The target is a TIGR03618 family F420-dependent PPOX class oxidoreductase from Streptomyces.

Target sequence: MADEVIPRVARGWIDDRAFAVLGIPRTDGSPHLSVVWCMTDGDEVLVSTLRERLKYRLLERDPRATLLVYPRENPNSYVSVEGTVAFHEEGAADLIQALAMRYKGRPYPEEPDAERVTVRLKPERVFVRERPAAGR

Starting nanobody, numbered sequentially along the chain: QVQLVESGGGLVQPGGRLRLSCAASGFTGDISNMQWYRQSPGTERELVAAIFIRLKRTDYGDSVKGRFTISRDNAKTTVYLEMNSLKPEDTATYYCSAYENNKYYWGRGTQVTVSS

Predicted starting complex, target first:
């Protein structure tokens, strides 16, 4: 696939501990926004959540989501990934550990009772804005 | 009884190479990931490399990326850290860790010293 679903520069941002905001429409049309860790897996973007969280319930009802990702050192650049979410339970506890190790350089605290779920965002529309750092 | 045993540490000159091993035994479930951490006196323990078995991914600390490689054997009981282009700042005690059933297990460490 010569043309990537997620362009290479944006993939680099997503996989380099970028700041990310997950947006999910509520029933009344207003957006639920939350800050998340994320990483790519092939053409998809992975986010970890807990089954008891509001974002899980919203996505279970209506699986449409948008992920806005921008690099830590250059917030004038960003990627917006709109798409459809699927849940995946196998390996979900591993995902939060991988994210913590990438973002923090240390393990995520032990969660013996947690019901972790992987949110797999399949991109349908991708928009990239690439800007040089403003004045640095 | 769960056990992680590191080996392969030693004294090496700058620019040299070493291969660390971590043998895992006594685990009754599936190990989901294994890692190498290192620590020098007076510093916090830092992640060096991780292998996520179920996710089929590897990850590295920024200071070792491109120089170190984590891998495991076909029997999946031993994890290795191949260390190339060693620098004095790589001097540390290297610890193996494994994650199984939502719990971390740690080895006792092996010393790596990079010095003329």
């Amino acid at each position: 696939m010569a043309d990537e679903v997620i362009p290479r520069v944006a993939r680099g941002w997503i996989d380099d501990r970028a700041f990310a905001v997950l947006g999910i429409p509520r029933t009344d049309g207003s957006p639920h926004l939350s800050v998340v860790w994320c990483m790519t897996d092939g053409d998809e973007v992975l986010v970890s959540t807990l089954r008891e969280r509001l974002k899980y319930r919203l996505l279970e009802r209506d699986p449409r989501a948008t992920l806005l990702v921008y690099p830590r050192e250059n917030p004038n650049s960003y990627v917006s990934v709109e798409g459809t979410v699927a849940f995946h339970e196998e390996g979900a506890a591993d995902l939060i550990q991988a994210l913590a190790m990438r973002y923090k350089g240390r393990p995520y605290p032990e969660e013996p009772d947690a019901e972790r779920v992987t949110v797999r965002l399949k991109p349908e529309r991708v928009f990239v804005r690439e800007r040089p750092a403003a004045g640095r | 009884q769960v056990q992680l045993v590191e080996s392969g540490g030693g004294l090496v000159q700058p620019g040299g190479r070493l291969r660390l091993s971590c043998a895992a035994s006594g685990f009754t479930g599936d190990i989901s990931n294994m890692q190498w951490y290192r620590q020098s006196p007076g510093t916090e323990r830092e992640l060096v490399a991780a292998i996520f078995i179920r996710l089929k991914r590897t990850d590295y600390g920024d200071s070792v990326k491109g120089r170190f490689t984590i891998s495991r054997d076909n029997a999946k009981t031993t994890v290795y850290l191949e260390m190339n282009s060693l620098k004095p700042e790589d001097t540390a005690t290297y610890y193996c860790s494994a994650y199984e059933n939502n719990k971390y297990y740690w080895g006792r460490g092996t010393q790596v010293t990079v010095s003329s």

All structures and binding effects described here were computed by a model, and none was measured in an experiment.

The first mutant was I53T, in the nanobody's CDR2, where Ile53 had no lasting contact with the target. Predicted affinity was higher, and the mutant became the running best. Thr53 made no lasting contact either, but the binder's Arg54 now lay against the target's Gly91, and its Asn102 reached the target's Glu111 and hydrogen-bonded to the backbone there. The smaller, more polar residue may have helped indirectly by changing how the loops settled.

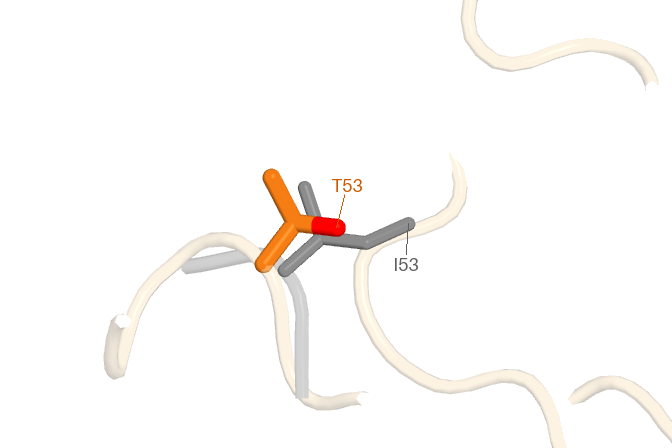
The I53T site, with no target residue near enough to draw; in the close-ups, the old side chain is gray, the new one orange and target residues blue. Only one of the repeated predictions is pictured each time, with dashes for its possible hydrogen bonds; the text counts only contacts that most of the models share.

N33L changed a CDR1 asparagine that only grazed the target's helical residues Asp94, Gln97 and Met101. The modelled interface deteriorated. Leu33 did rest against Gln97 and Met101, so closer contact was not enough. A bulkier, nonpolar side chain may have been a poor fit beside the polar Asp94 and Gln97.

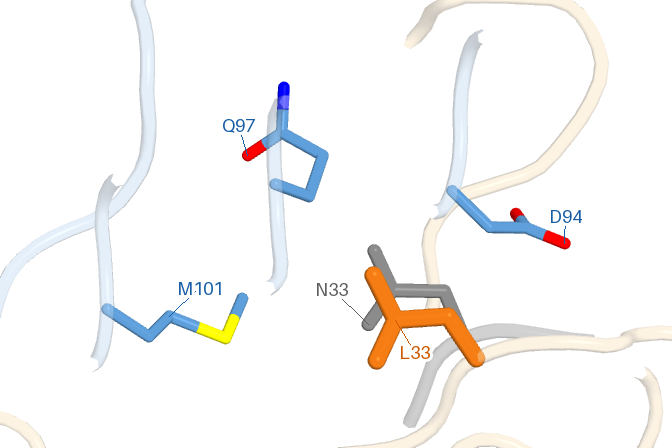
N33L beside the target's Asp94, Gln97 and Met101.

In CDR3, Y104R replaced a tyrosine that hydrogen-bonded to the target's Gln97, lay against Gln97, Pro107 and Glu110, and bonded to Glu110 through its backbone. This mutant underperformed in silico. Arg104 preserved the hydrogen bonds and the Pro107 contact but no longer nestled against Gln97 or Glu110. Elsewhere, the binder's Arg57 gained a salt bridge to the target's Asp15, while Arg54 and Leu55 lost touch with the target's Glu90 and Asp94, respectively. The flat ring of tyrosine probably covered this surface better than a flexible chain could.

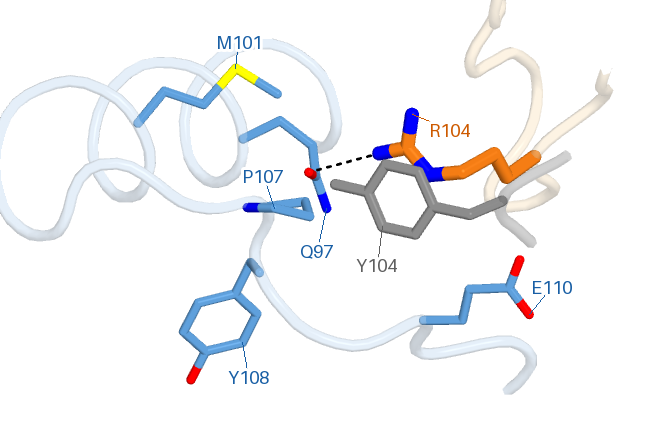
Y104R with the target's Gln97, Met101, Pro107, Tyr108 and Glu110.

F52Q altered the CDR2 phenylalanine that lay across Gln97, Ala98 and Met101 on the target helix. Predicted binding was sharply reduced. The model could not place the mutant on the target with confidence, so there were no reliable new contacts to read. Alanine and methionine offer a hydrophobic surface, and a polar amide was presumably a poor substitute for the ring that had covered it.

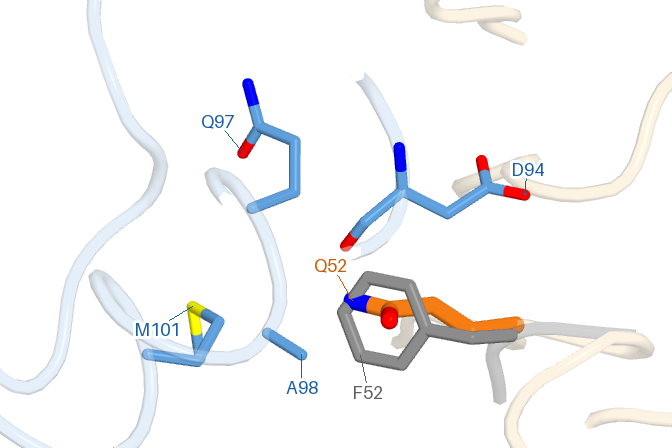
F52Q and the target's Asp94, Gln97, Ala98 and Met101.

Next came R57K, also in CDR2. Arg57 touched Met39 on a target strand and hydrogen-bonded to the backbone of Thr40, while sitting close to the positively charged Arg102 of the target. The mutation was predicted to improve binding, and it joined I53T in the running best. Lys57 kept the Met39 and Thr40 interactions without the close approach to Arg102. Lysine is positive too, so the likely benefit was that its shorter side chain held the charge farther from a repelling neighbor. CDR3 also shifted: Tyr104 gained contact with the target's Met101 and lost its backbone bond to Glu110, and the binder's Asn102 let go of Glu111.

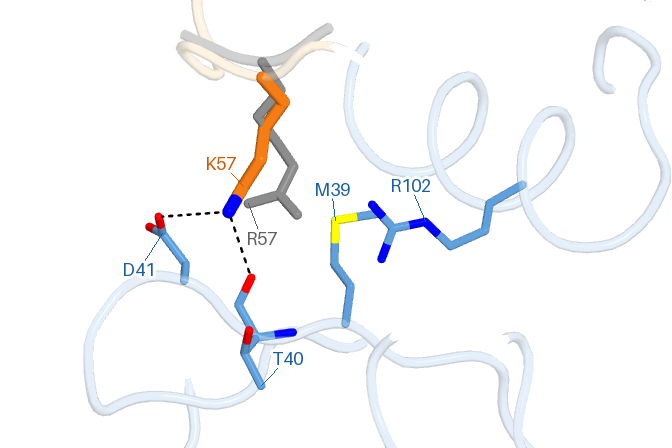
R57K among the target's Met39, Thr40, Asp41 and Arg102.

N33L was then tried on this new background, where the binder's Asn33 still only brushed the target's Asp94, Gln97 and Met101. Predicted affinity was much lower. This time Leu33 settled against Gln97 alone, and the binder's Tyr104 recovered its backbone bond to the target's Glu110. These contacts did not account for the size of the drop, though leucine had now fared poorly here on both backgrounds.

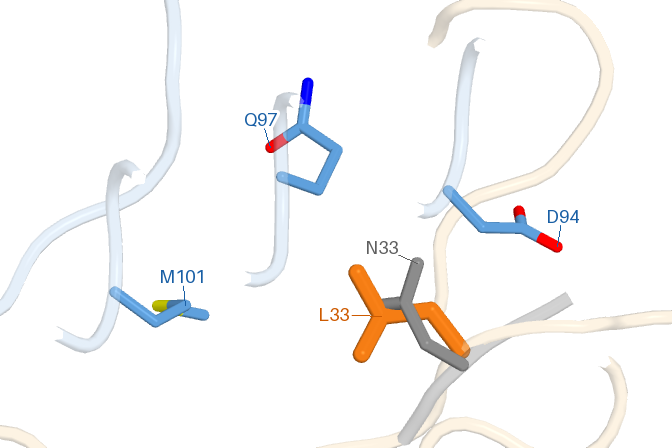
N33L near the target's Asp94, Gln97 and Met101.

F52L put an aliphatic side chain in place of the binder's ring spanning the target's Gln97, Ala98 and Met101. The modelled interface deteriorated severely. Leu52 reached only Ala98, and the nearby Leu55 came away from the target's Asp94. The binder's Leu47 gained a backbone hydrogen bond with the target's Gly105, and its Trp106 met the target's Pro107, but these did not compensate. Taken with the glutamine result, this suggested that the site needed the breadth of an aromatic ring as well as hydrophobicity.

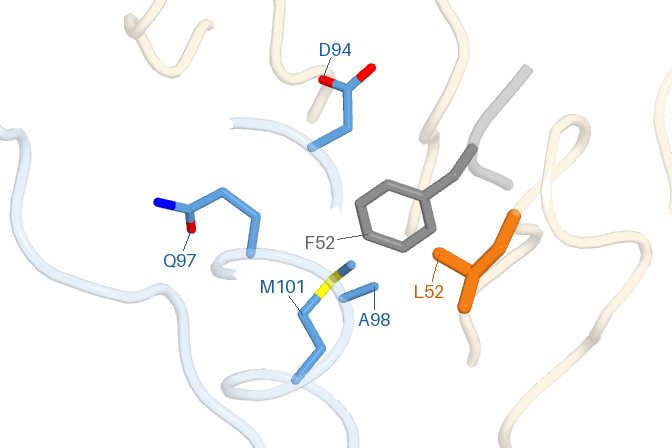
F52L facing the target's Asp94, Gln97, Ala98 and Met101.

R54S swapped out the CDR2 arginine that formed a salt bridge with the target's Asp94. It was predicted to impair binding. Ser54 still hydrogen-bonded to Asp94, which also picked up a hydrogen bond from the binder's Asn33 and a contact from Phe52, while Tyr104 regained its backbone bond to the target's Glu110. Neutral partners apparently could not replace a positive charge next to this carboxylate.

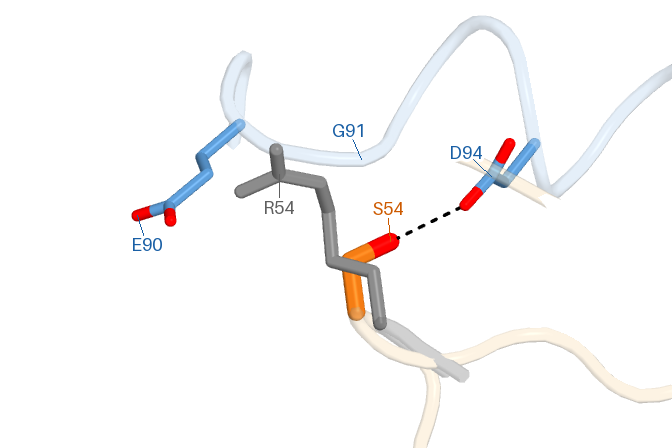
R54S with the target's Glu90, Gly91 and Asp94.

Y104I returned to the CDR3 tyrosine, which in the running best hydrogen-bonded to the target's Gln97 and leaned on Gln97, Met101 and Pro107. Predicted binding was reduced. Ile104 gave up all of those interactions and touched only the target's Glu110. Short, branched and without a polar group, isoleucine probably could neither reach across the patch nor satisfy the glutamine's amide.

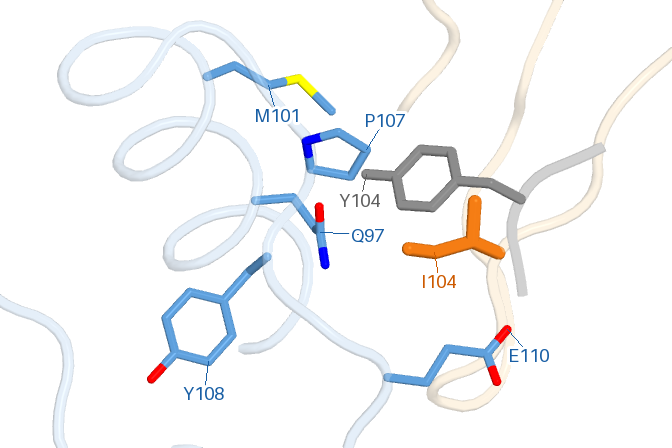
Y104I alongside the target's Gln97, Met101, Pro107, Tyr108 and Glu110.

One position earlier in CDR3, K103F replaced a lysine that made only glancing contact with the target's Glu110. The mutant underperformed the running best in silico. Phe103 was just as loosely engaged, so the contacts offered no explanation. Losing a positive charge near a glutamate, or leaving a hydrophobic ring exposed, may have been the cost.

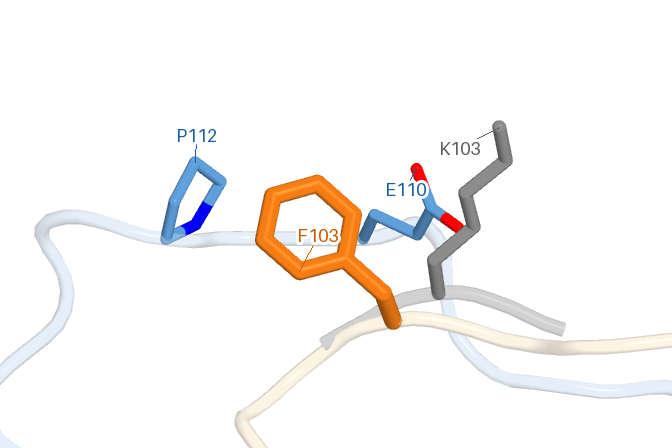
K103F near the target's Glu110 and Pro112.

F52Q was revisited with Lys57 in place, again exchanging the binder's phenylalanine over the target's Gln97, Ala98 and Met101. Predicted affinity was far lower. Here the contacts could be read: Gln52 hydrogen-bonded to the target's Asp94 and touched Asp94 and Ala98, leaving Gln97 and Met101 behind. The binder's Ser32 and Leu55 both lost their hold on Asp94. As with leucine, the likely problem was that the replacement no longer covered the helix surface out to Met101.

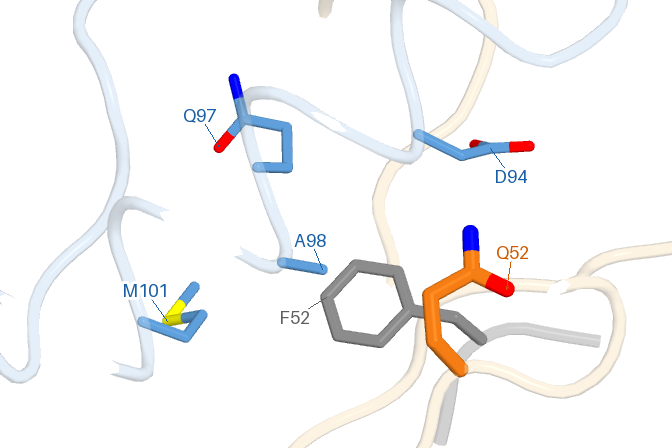
F52Q beside the target's Asp94, Gln97, Ala98 and Met101.

Y99L changed a CDR3 tyrosine that rested against the target's Gln97. The modelled interface deteriorated. Leu99 scarcely reached Gln97, although the binder's Asn102 and Tyr104 formed hydrogen bonds with the target's Glu111 and Glu110, respectively. Leucine was probably too short to hold the contact, and it had no polar group to offer this part of the helix.

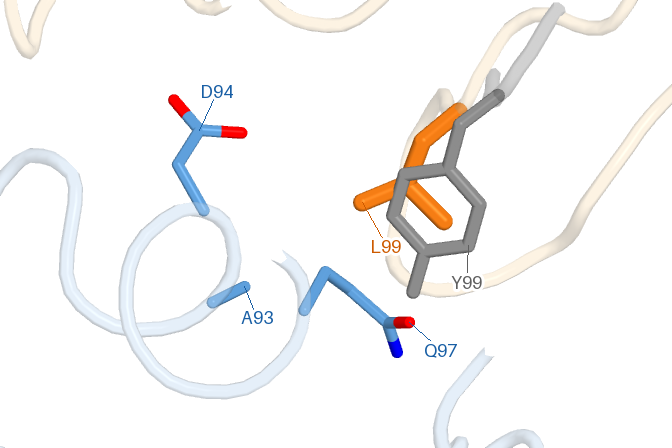
Y99L with the target's Ala93, Asp94 and Gln97.

N33Q lengthened the CDR1 asparagine by one methylene, at the position that skimmed the target's Asp94, Gln97 and Met101. Predicted binding was reduced. Gln33 hydrogen-bonded to Asp94 and pressed against both Asp94 and Gln97, which looked favorable and did not explain the result. Since polar glutamine and nonpolar leucine both did worse than asparagine, size may have mattered more here than polarity.

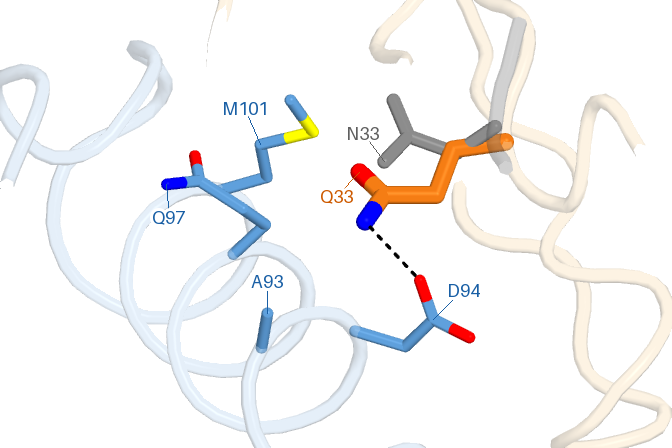
N33Q among the target's Ala93, Asp94, Gln97 and Met101.

Y104R was also retested with Lys57 present, replacing the binder's tyrosine and its contacts with the target's Gln97, Met101 and Pro107. The mutation was again predicted to impair binding. Arg104 kept a hydrogen bond to Gln97 and the Pro107 contact and added a backbone bond to Glu110, while the binder's Asn102 engaged the target's Glu111 and Pro112. Close packing against Gln97 and Met101 was lost, however. Isoleucine had lost it too, which pointed to the ring's coverage of the helix as the important feature.

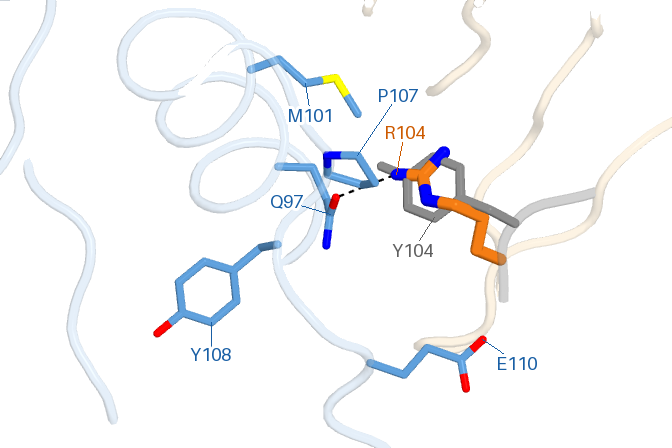
Y104R facing the target's Gln97, Met101, Pro107, Tyr108 and Glu110.

N102G removed the side chain from a CDR3 asparagine that made only slight contact with the target's Glu110. Predicted binding was essentially unchanged, and the running best kept its asparagine. Gly102 brushed Glu110 just as lightly. The side chain appeared to contribute little on this background, consistent with the way its contacts had come and gone in other mutants.

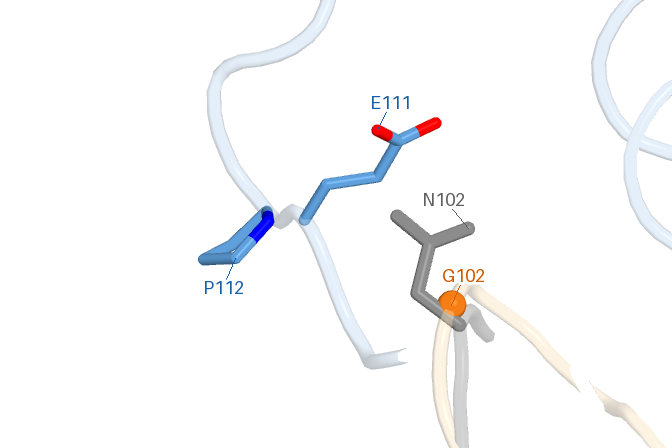
N102G near the target's Glu111 and Pro112.

Y99R placed a long, positively charged residue where the binder's Tyr99 lay against the target's Gln97. This mutant outperformed the running best in silico and took its place. Arg99 preserved the Gln97 contact and formed a salt bridge with the target's Asp94, while the binder's Ser32 lost its hydrogen bond to that aspartate. Arginine seemed to supply the reach that leucine had lacked, and it gave Asp94 a charged partner in exchange for a neutral one.

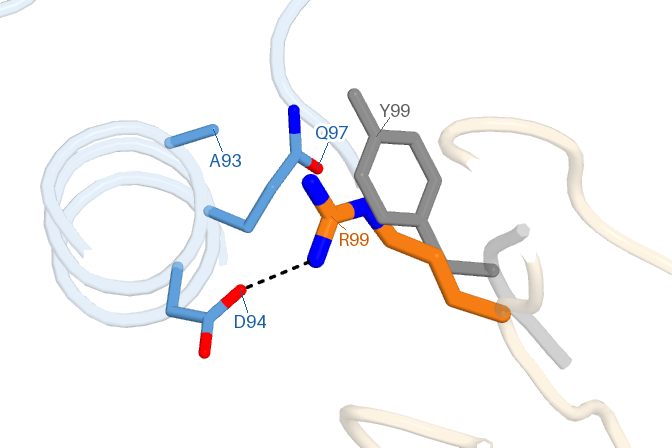
Y99R with the target's Ala93, Asp94 and Gln97.

The best design overall was therefore I53T/R57K/Y99R. Its predicted binding was greatly improved over the starting nanobody, and its interface was modelled with confidence.

Final sequence: QVQLVESGGGLVQPGGRLRLSCAASGFTGDISNMQWYRQSPGTERELVAAIFTRLKKTDYGDSVKGRFTISRDNAKTTVYLEMNSLKPEDTATYYCSARENNKYYWGRGTQVTVSS

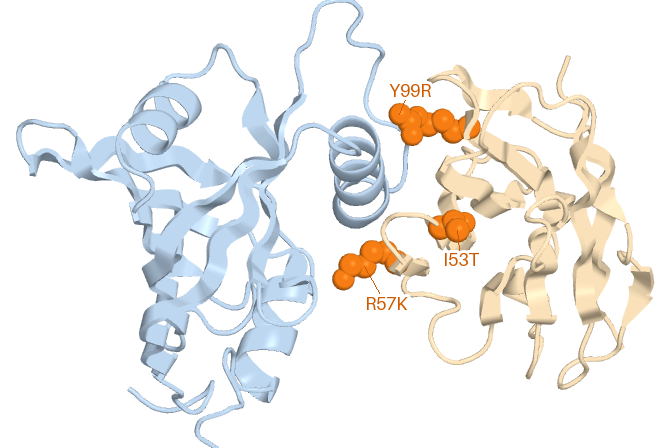
The whole final complex, with the target in pale blue, the binder in pale orange and the side chains that differ from the start as orange spheres.

For this target, the predictions favored a binder that covered the helix around Gln97, Ala98 and Met101 with aromatic rings. The binder's Phe52 was the most sensitive position tested, and Tyr104 added both a ring and a hydrogen bond to Gln97. The framework residue Leu47 and CDR1's Gln35 also contacted the target's Met101, though neither was varied.

Around that patch, the predictions favored matched charges. The target's Asp94 was best served by arginines at binder positions 54 and 99. Lysine suited position 57, where in the final model it kept its Met39 and Thr40 interactions and formed a salt bridge with the target's Asp41. The binder's Asp59 and Asp62, also untested, paired with the target's Arg102 and Arg17. At the margins, threonine was preferred to isoleucine at binder position 53, and position 102 tolerated glycine.

The changes to avoid, judging by these predictions, were giving up the rings at binder positions 52 and 104, enlarging Asn33, removing the positive charge at 54 or 103, shortening position 99 to leucine, and crowding the target's Arg102 with another arginine.